# A nanobody against a Lewinellaceae ABM domain-containing protein

The nanobody covers a surface made of helices, a loop and a strand on an ABM domain-containing protein from Lewinellaceae. All structures and binding outcomes here are computed predictions, not laboratory measurements.

Target sequence: MLTVFSEHYLTPDGRLYFPTWTAELHRSLAKFDGFSKLEAVEDLERPERQLLWITFHDMESMLRWSSSCDHRRVMGLMEWKQLRKPYTQLLVPTVHSSRAPAQ

Starting nanobody: QVQLVESGGGSVQAGGSLRLSCAASGSLSDMFLVAWFRQAPGKGREGVAVITDNGRTYDAVKGRFTISQDNAKNTLYLQMNSLKPEDTAMYYCAALDLGGVSGGRIIYDGKAYWGQGTQVTVSS

In silico complex, binder last:
Amino acid sequence: MLTVFSEHYLTPDGRLYFPTWTAELHRSLAKFDGFSKLEAVEDLERPERQLLWITFHDMESMLRWSSSCDHRRVMGLMEWKQLRKPYTQLLVPTVHSSRAPAQ
Amino acid sequence: QVQLVESGGGSVQAGGSLRLSCAASGSLSDMFLVAWFRQAPGKGREGVAVITDNGRTYDAVKGRFTISQDNAKNTLYLQMNSLKPEDTAMYYCAALDLGGVSGGRIIYDGKAYWGQGTQVTVSS
């Protein structure tokens, strides 16, 4: 399992759009082989910060998503709604697992 | 547009070492990540080591492989120690660009770059 953490800094319009955008992002990811989970969370102290956690089965799946047409399309919906480049970080578990949980 | 060319593969006896190199035609320091992958015959391609843009590293072979990067030479390295027959595979250099800023505008057109691979064969 591999998780991409991203921190988005959004315009006021972007913050209003964010729930709609995360629904579209999830819809695209749900069809993608190697996607596991999406979580969108807010920083209660700084609401302009919108945080995403996207979990993939492995690194190749993450690379395939990040270079896909669907990724470009979904990210393009936010192009004019960001104050600066998102901060992105790659996270791995300290205990390795090569398969998704059963059920 | 970035081209990646691997070198340093070859045959080695179990317990030996090899150092792989990946020369890039462009800046590796601008990539979100750079990584080594391997693929054994009949297997899927798996990541074995990665450096992210914040300098953090990860390896999947319990400390036997060390990834490093020389930004002045635009070169990625994989030092492979204590090699085992199961390490026999084609090894690929990869990089992921998540886009940047163009004309004051944030661009998110992710692009993956792959080398053609270099063969590593570990004999018993």

Residues are numbered sequentially along each chain, not by an antibody scheme. Replacements are always in the binder, and each mutant is made from and compared with the baseline, the best design so far.

## The helical face and neighbouring loop

In what direction, if any, does L33M + Y58N + R105K move predicted binding? Upward. In CDR1, M33 keeps leucine's contact with target L63 and adds target M59, plausibly because its flexible chain reaches farther. CDR2's N58 only grazes target V92, where tyrosine rested, while CDR3's K105 preserves arginine's salt bridge to target E79 and contact with W80. No replacement can be credited alone, but all are carried into the new baseline.

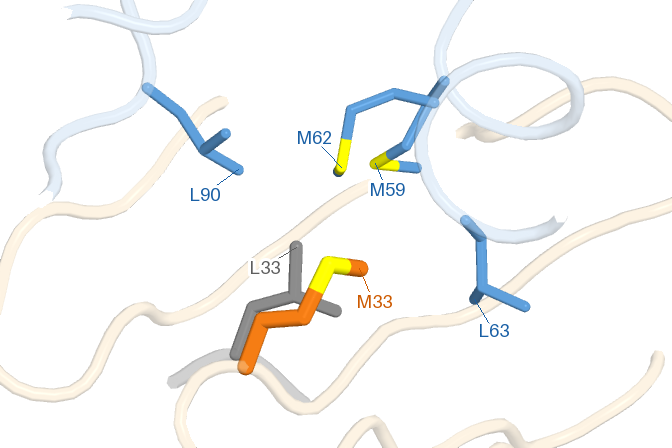
L33M beside target M59, M62, L63 and L90, with the old side chain gray, the new one orange and target residues blue. Here and below, any dashes link polar atoms that lie close in one sampled model; only those that persist from model to model count as bonds in the text.

Is it true that Y108Q + G110N strengthens binding? No; predicted binding is essentially unchanged. In CDR3, Q108 gives up tyrosine's contacts with target M75 and P86 and its hydrogen bond to Q82, and binder K105 loses its salt bridge. New hydrogen bonds may compensate: N110 to the backbone of target S66, and binder G104 to that of W80. The baseline stays.

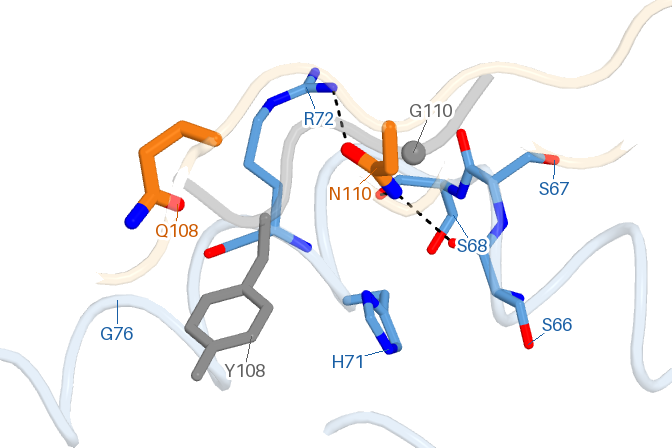
Y108Q + G110N near target S66, S67, H71 and R72.

What is the binding consequence of L96S + L98E? Greatly reduced predicted binding. These CDR3 leucines lie against target S66, L98 only lightly. The mutant cannot be placed reliably, so the cost of making this stretch polar and charged is only a possible explanation.

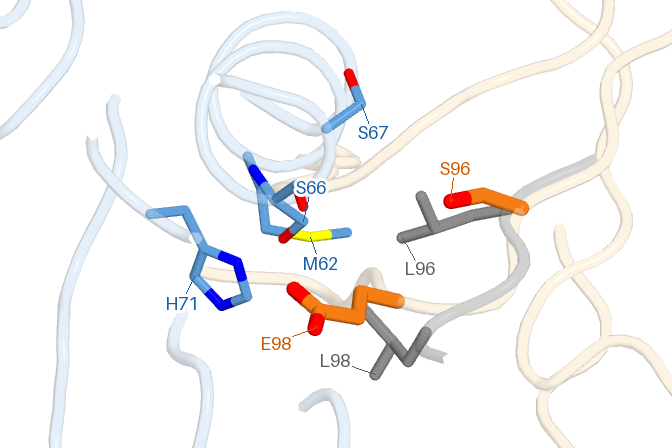
L96S + L98E overlaid on the baseline pose, near target M62, S66, S67 and H71.

## CDR2 and the flanks of CDR3

Which way does R56Y + A112H move predicted binding? Sharply downward. CDR2 position 56 makes no lasting contact either way. CDR3's A112 sits against target L63, whereas the larger histidine meets S67 and R72 and hydrogen-bonds to the S66 backbone. The binder shifts, and its M33 and F37 leave target M59, suggesting that the new contacts come at the expense of hydrophobic ones.

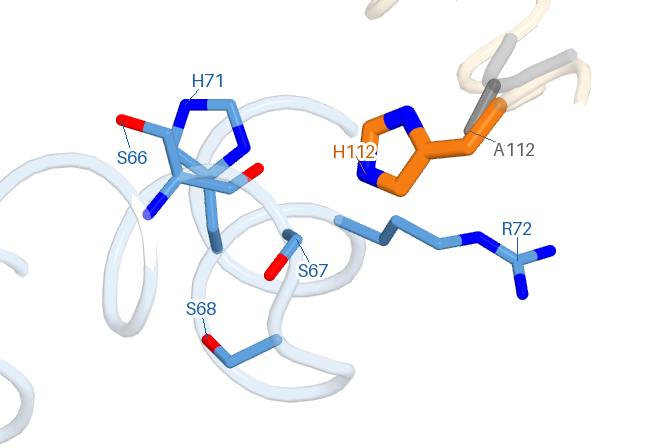
A112H near target S66, S67 and R72.

Does R56S + Y108N strengthen binding? Yes, predicted binding improves. Position 56 still has no steady partner. N108 no longer lies against target P86, but its compact amide keeps the M75 contact and Q82 hydrogen bond, and binder I106 gains target L83. The smaller residue may let CDR3 settle better, though R56S could also contribute. Both replacements join the baseline.

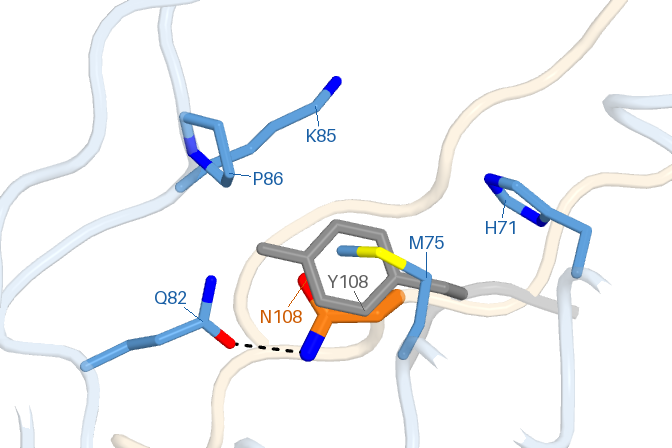
Y108N beside target M75, Q82 and P86.

What does S56T + A95P do to binding? It greatly reduces it in the prediction. The binder adopts a different pose, with T56 newly touching target M59. Position 95, at the base of CDR3, has no steady target contact before or after, so any harm from proline probably comes from constraining the backbone.

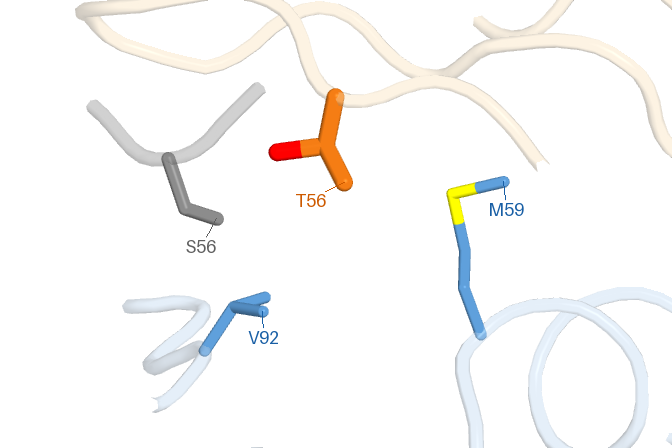
S56T near target M59 and V92.

In what direction does S56K + N58Y move predicted binding? Far downward. K56 finds no partner, and the restored Y58 regains a fuller contact with target V92. Meanwhile binder F32 loses target L90, and binder I106 loses target L83. These losses may matter, but the contacts do not readily explain so large a drop.

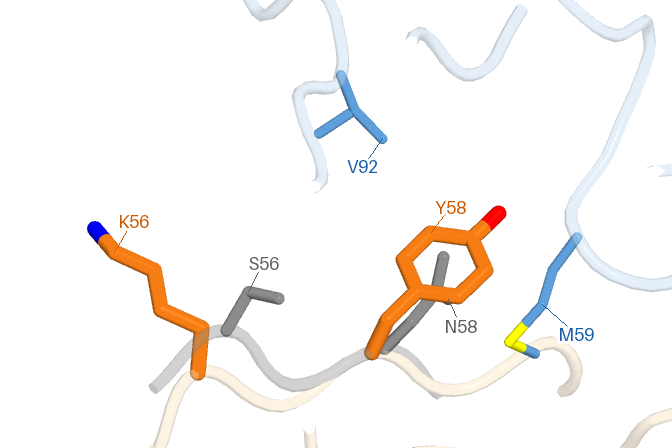
S56K + N58Y near target M59 and V92.

Is it true that N58S + L98G strengthens binding? No; predicted binding gets much weaker. S58 contacts target M59 instead of skimming V92, and G98 trades light contacts with target S66 and K85 for one with P86. The binder shifts, separating its M33 and F37 from target M59. Glycine may loosen CDR3, although its effect is not isolated.

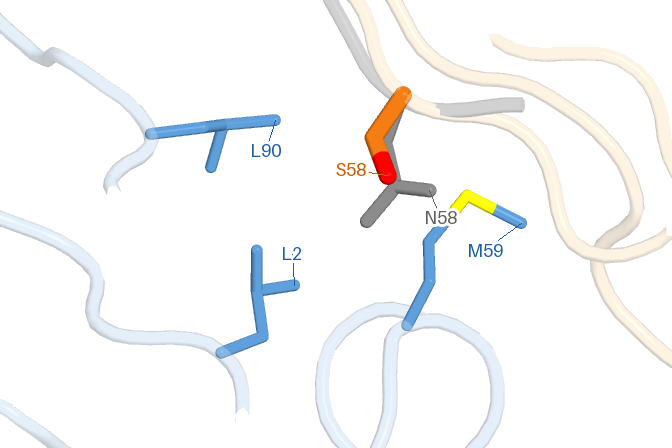
N58S near target L2, M59 and L90.

How does binding fare with G55S + L98V + N108Y? It is predicted to be greatly reduced. CDR2's G55 has no steady contact, L98 lies at the rim, and N108 meets target M75 and Q82. No dependable pose emerges. Earlier designs accommodate Y108, so suspicion leans toward the other replacements or the combination.

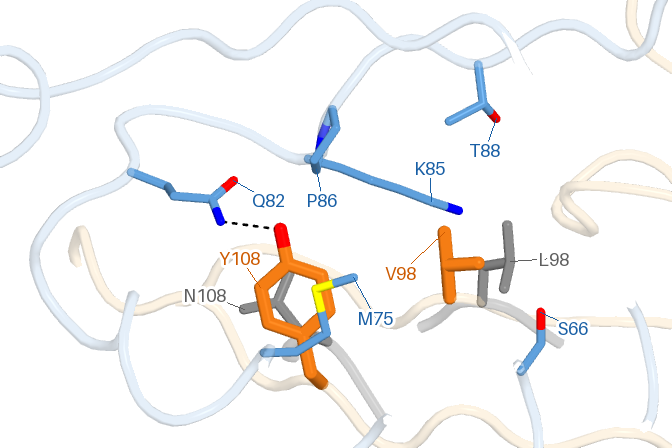
L98V + N108Y near target S66, M75, Q82 and K85.

Where does V50F + T52Y + G55L send predicted binding? Steeply downward. In the baseline, V50 touches target M59 and T52 touches target L90. Three bulkier side chains may overcrowd CDR2 at this hydrophobic patch, but the modelled complex is too uncertain to confirm that.

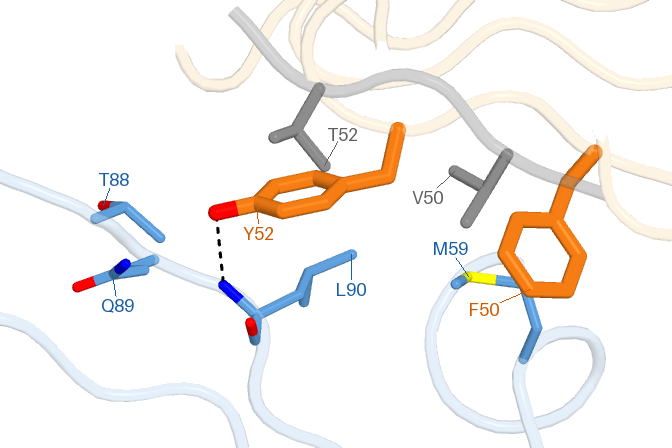
V50F + T52Y near target M59, T88, Q89 and L90.

## CDR3 and the target's loop

Does A94P + K105I strengthen binding? No, predicted binding is far weaker. A94, at the base of CDR3, only brushes target L63, while K105 pairs with target E79 and lies along W80. Isoleucine cannot form that salt bridge, and proline may distort the loop's base. Without a trustworthy pose, both remain inferences.

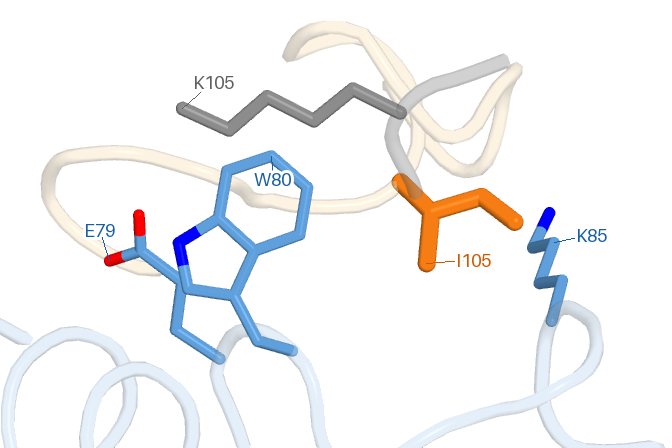
K105I overlaid on the baseline pose, near target E79, W80 and K85.

What is the consequence of L98V + K105N? Predicted binding is much reduced, and the pose is unresolved. Asparagine lacks lysine's charge and reach toward target E79. Yet the Y108Q + G110N mutant loses that bridge with little net change, so shortening and branching the side chain at 98, near target S66 and K85, may also matter.

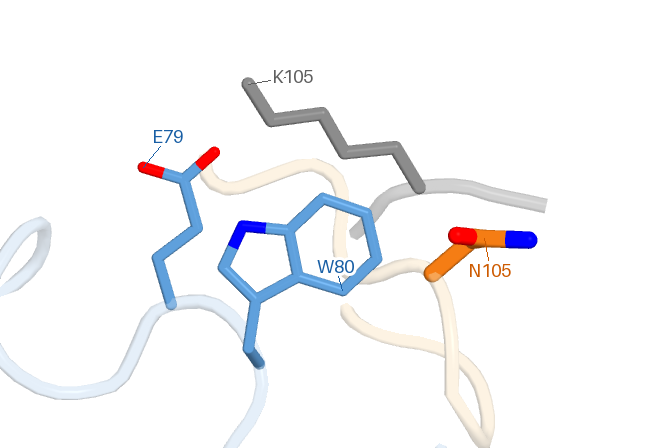
K105N beside target E79 and W80.

Which way does D53Y + G99E move predicted binding? Strongly downward. CDR2's D53 has no steady contact, whereas Y53 hydrogen-bonds to the backbone of target T88, and binder D109 gains a salt bridge to target R72. However, E99 loses glycine's backbone hydrogen bond to target K85, and binder I106 and N108 lose target L83 and M75, respectively. Glycine may permit a CDR3 shape that glutamate disfavors.

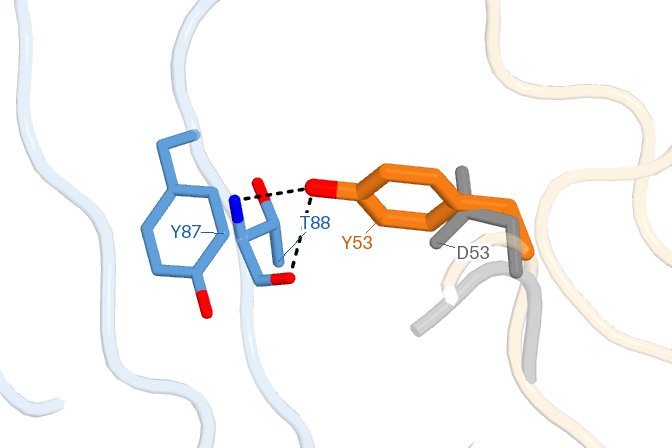
D53Y beside target Y87 and T88.

## The strand and the hydrophobic centre

Is it true that M33L + N54M + L96E strengthens binding? No; predicted binding falls greatly, with no credible pose. In this baseline, M33 spans target M59, L63 and L90, CDR2's N54 skims target Y87 to Q89, and L96 meets target L63 and S66. The starting design accommodates L33, making a charge beside hydrophobic L63 the more plausible problem.

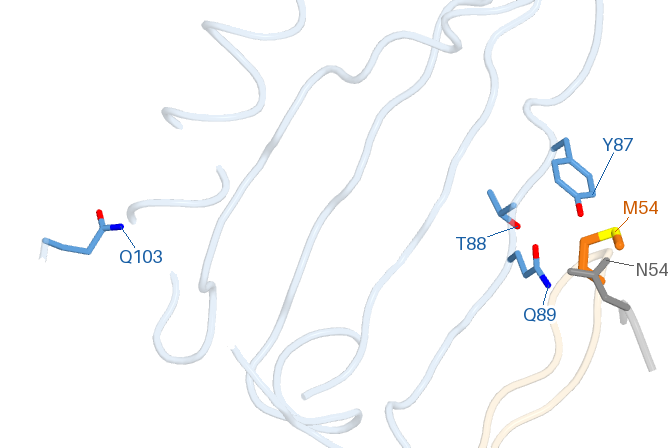
N54M near target Y87, T88 and Q89.

What does F32W + L98F + G110A do to binding? It greatly reduces predicted binding. CDR1's W32 hydrogen-bonds to target T88 and reaches S66 and H71, but leaves L90. F98 moves onto target M75 and P86, and A110 engages target R72, where glycine only brushed nearby residues. The added bulk seems to displace the binder, whose M33 and F37 again lose target M59.

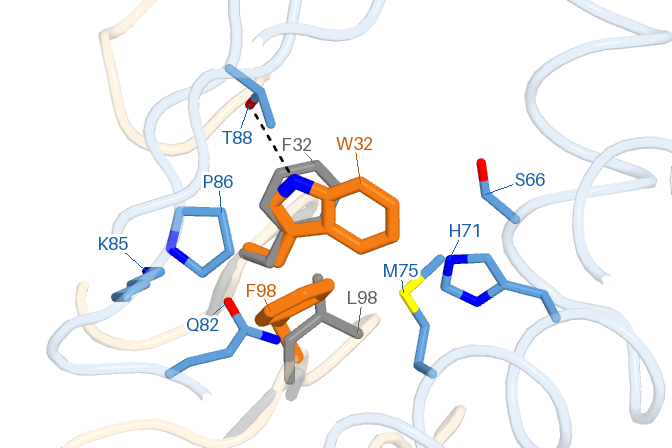
F32W + L98F near target S66, H71, M75, P86 and T88.

In what direction does G99Y + D109L + G110Q move predicted binding? Far downward. G99 bonds to target K85 through its backbone, D109 rests against target R72, and G110 skirts the helices. Losing two flexible glycines and an acid beside arginine could upset CDR3, though no convincing pose is available to check.

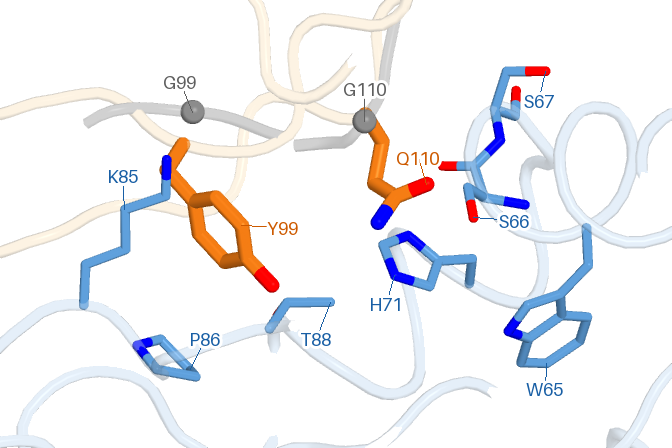
G99Y + G110Q overlaid on the baseline pose, near target S66, H71 and K85.

Does G55F + A95V + I106V strengthen binding? No; predicted binding is much weaker, and the binder's placement is uncertain. I106 lies along target Q82 to K85, which the shorter valine may cover less well. G55 and A95 have no steady target contacts, so enlarging them could instead disturb the nanobody's own shape.

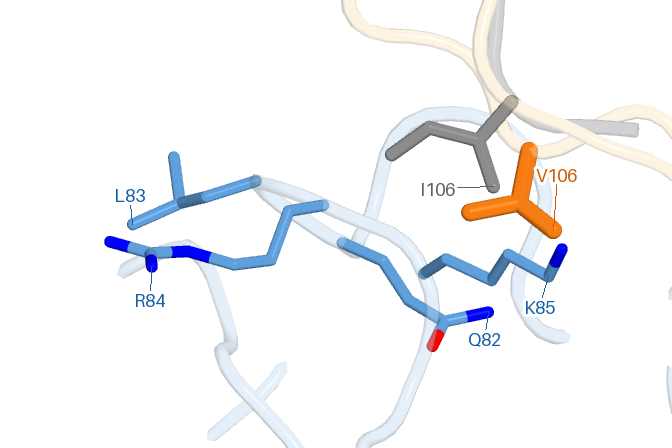
I106V beside target Q82, L83, R84 and K85.

## What the target wants

The best design carries L33M + R56S + Y58N + R105K + Y108N. It has a confidently modelled interface and is predicted to bind far better than the start.

Final nanobody: QVQLVESGGGSVQAGGSLRLSCAASGSLSDMFMVAWFRQAPGKGREGVAVITDNGSTNDAVKGRFTISQDNAKNTLYLQMNSLKPEDTAMYYCAALDLGGVSGGKIINDGKAYWGQGTQVTVSS

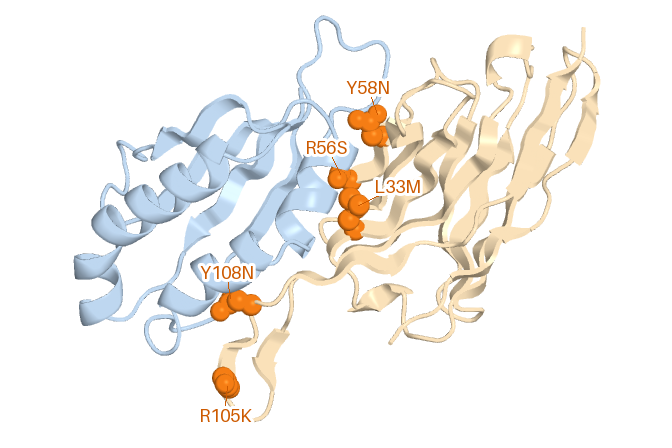
The final complex, with the target pale blue, the binder pale orange and side chains that differ from the start as orange spheres.

The predictions favor hydrophobic cover for target M59, L63 and L90, supplied by binder F32, M33, V50, L96 and A112, with T52 and framework F37 and W114. Along the target's loop, they favor a long, positive residue at binder 105 for E79 and W80, isoleucine at 106, and glycine at 99 for the backbone bond to K85. Binder N108 suits target M75 and Q82, while D109 sits against target R72.

Because every mutant combines replacements, the cautions are tentative. The predictions disfavor polar residues at binder 96, replacing L98 or G55, prolines at the base of CDR3, and extra bulk at 32, 50, 52 or 112. They favor keeping M33 and F37 against target M59 over gaining hydrogen bonds in a shifted pose.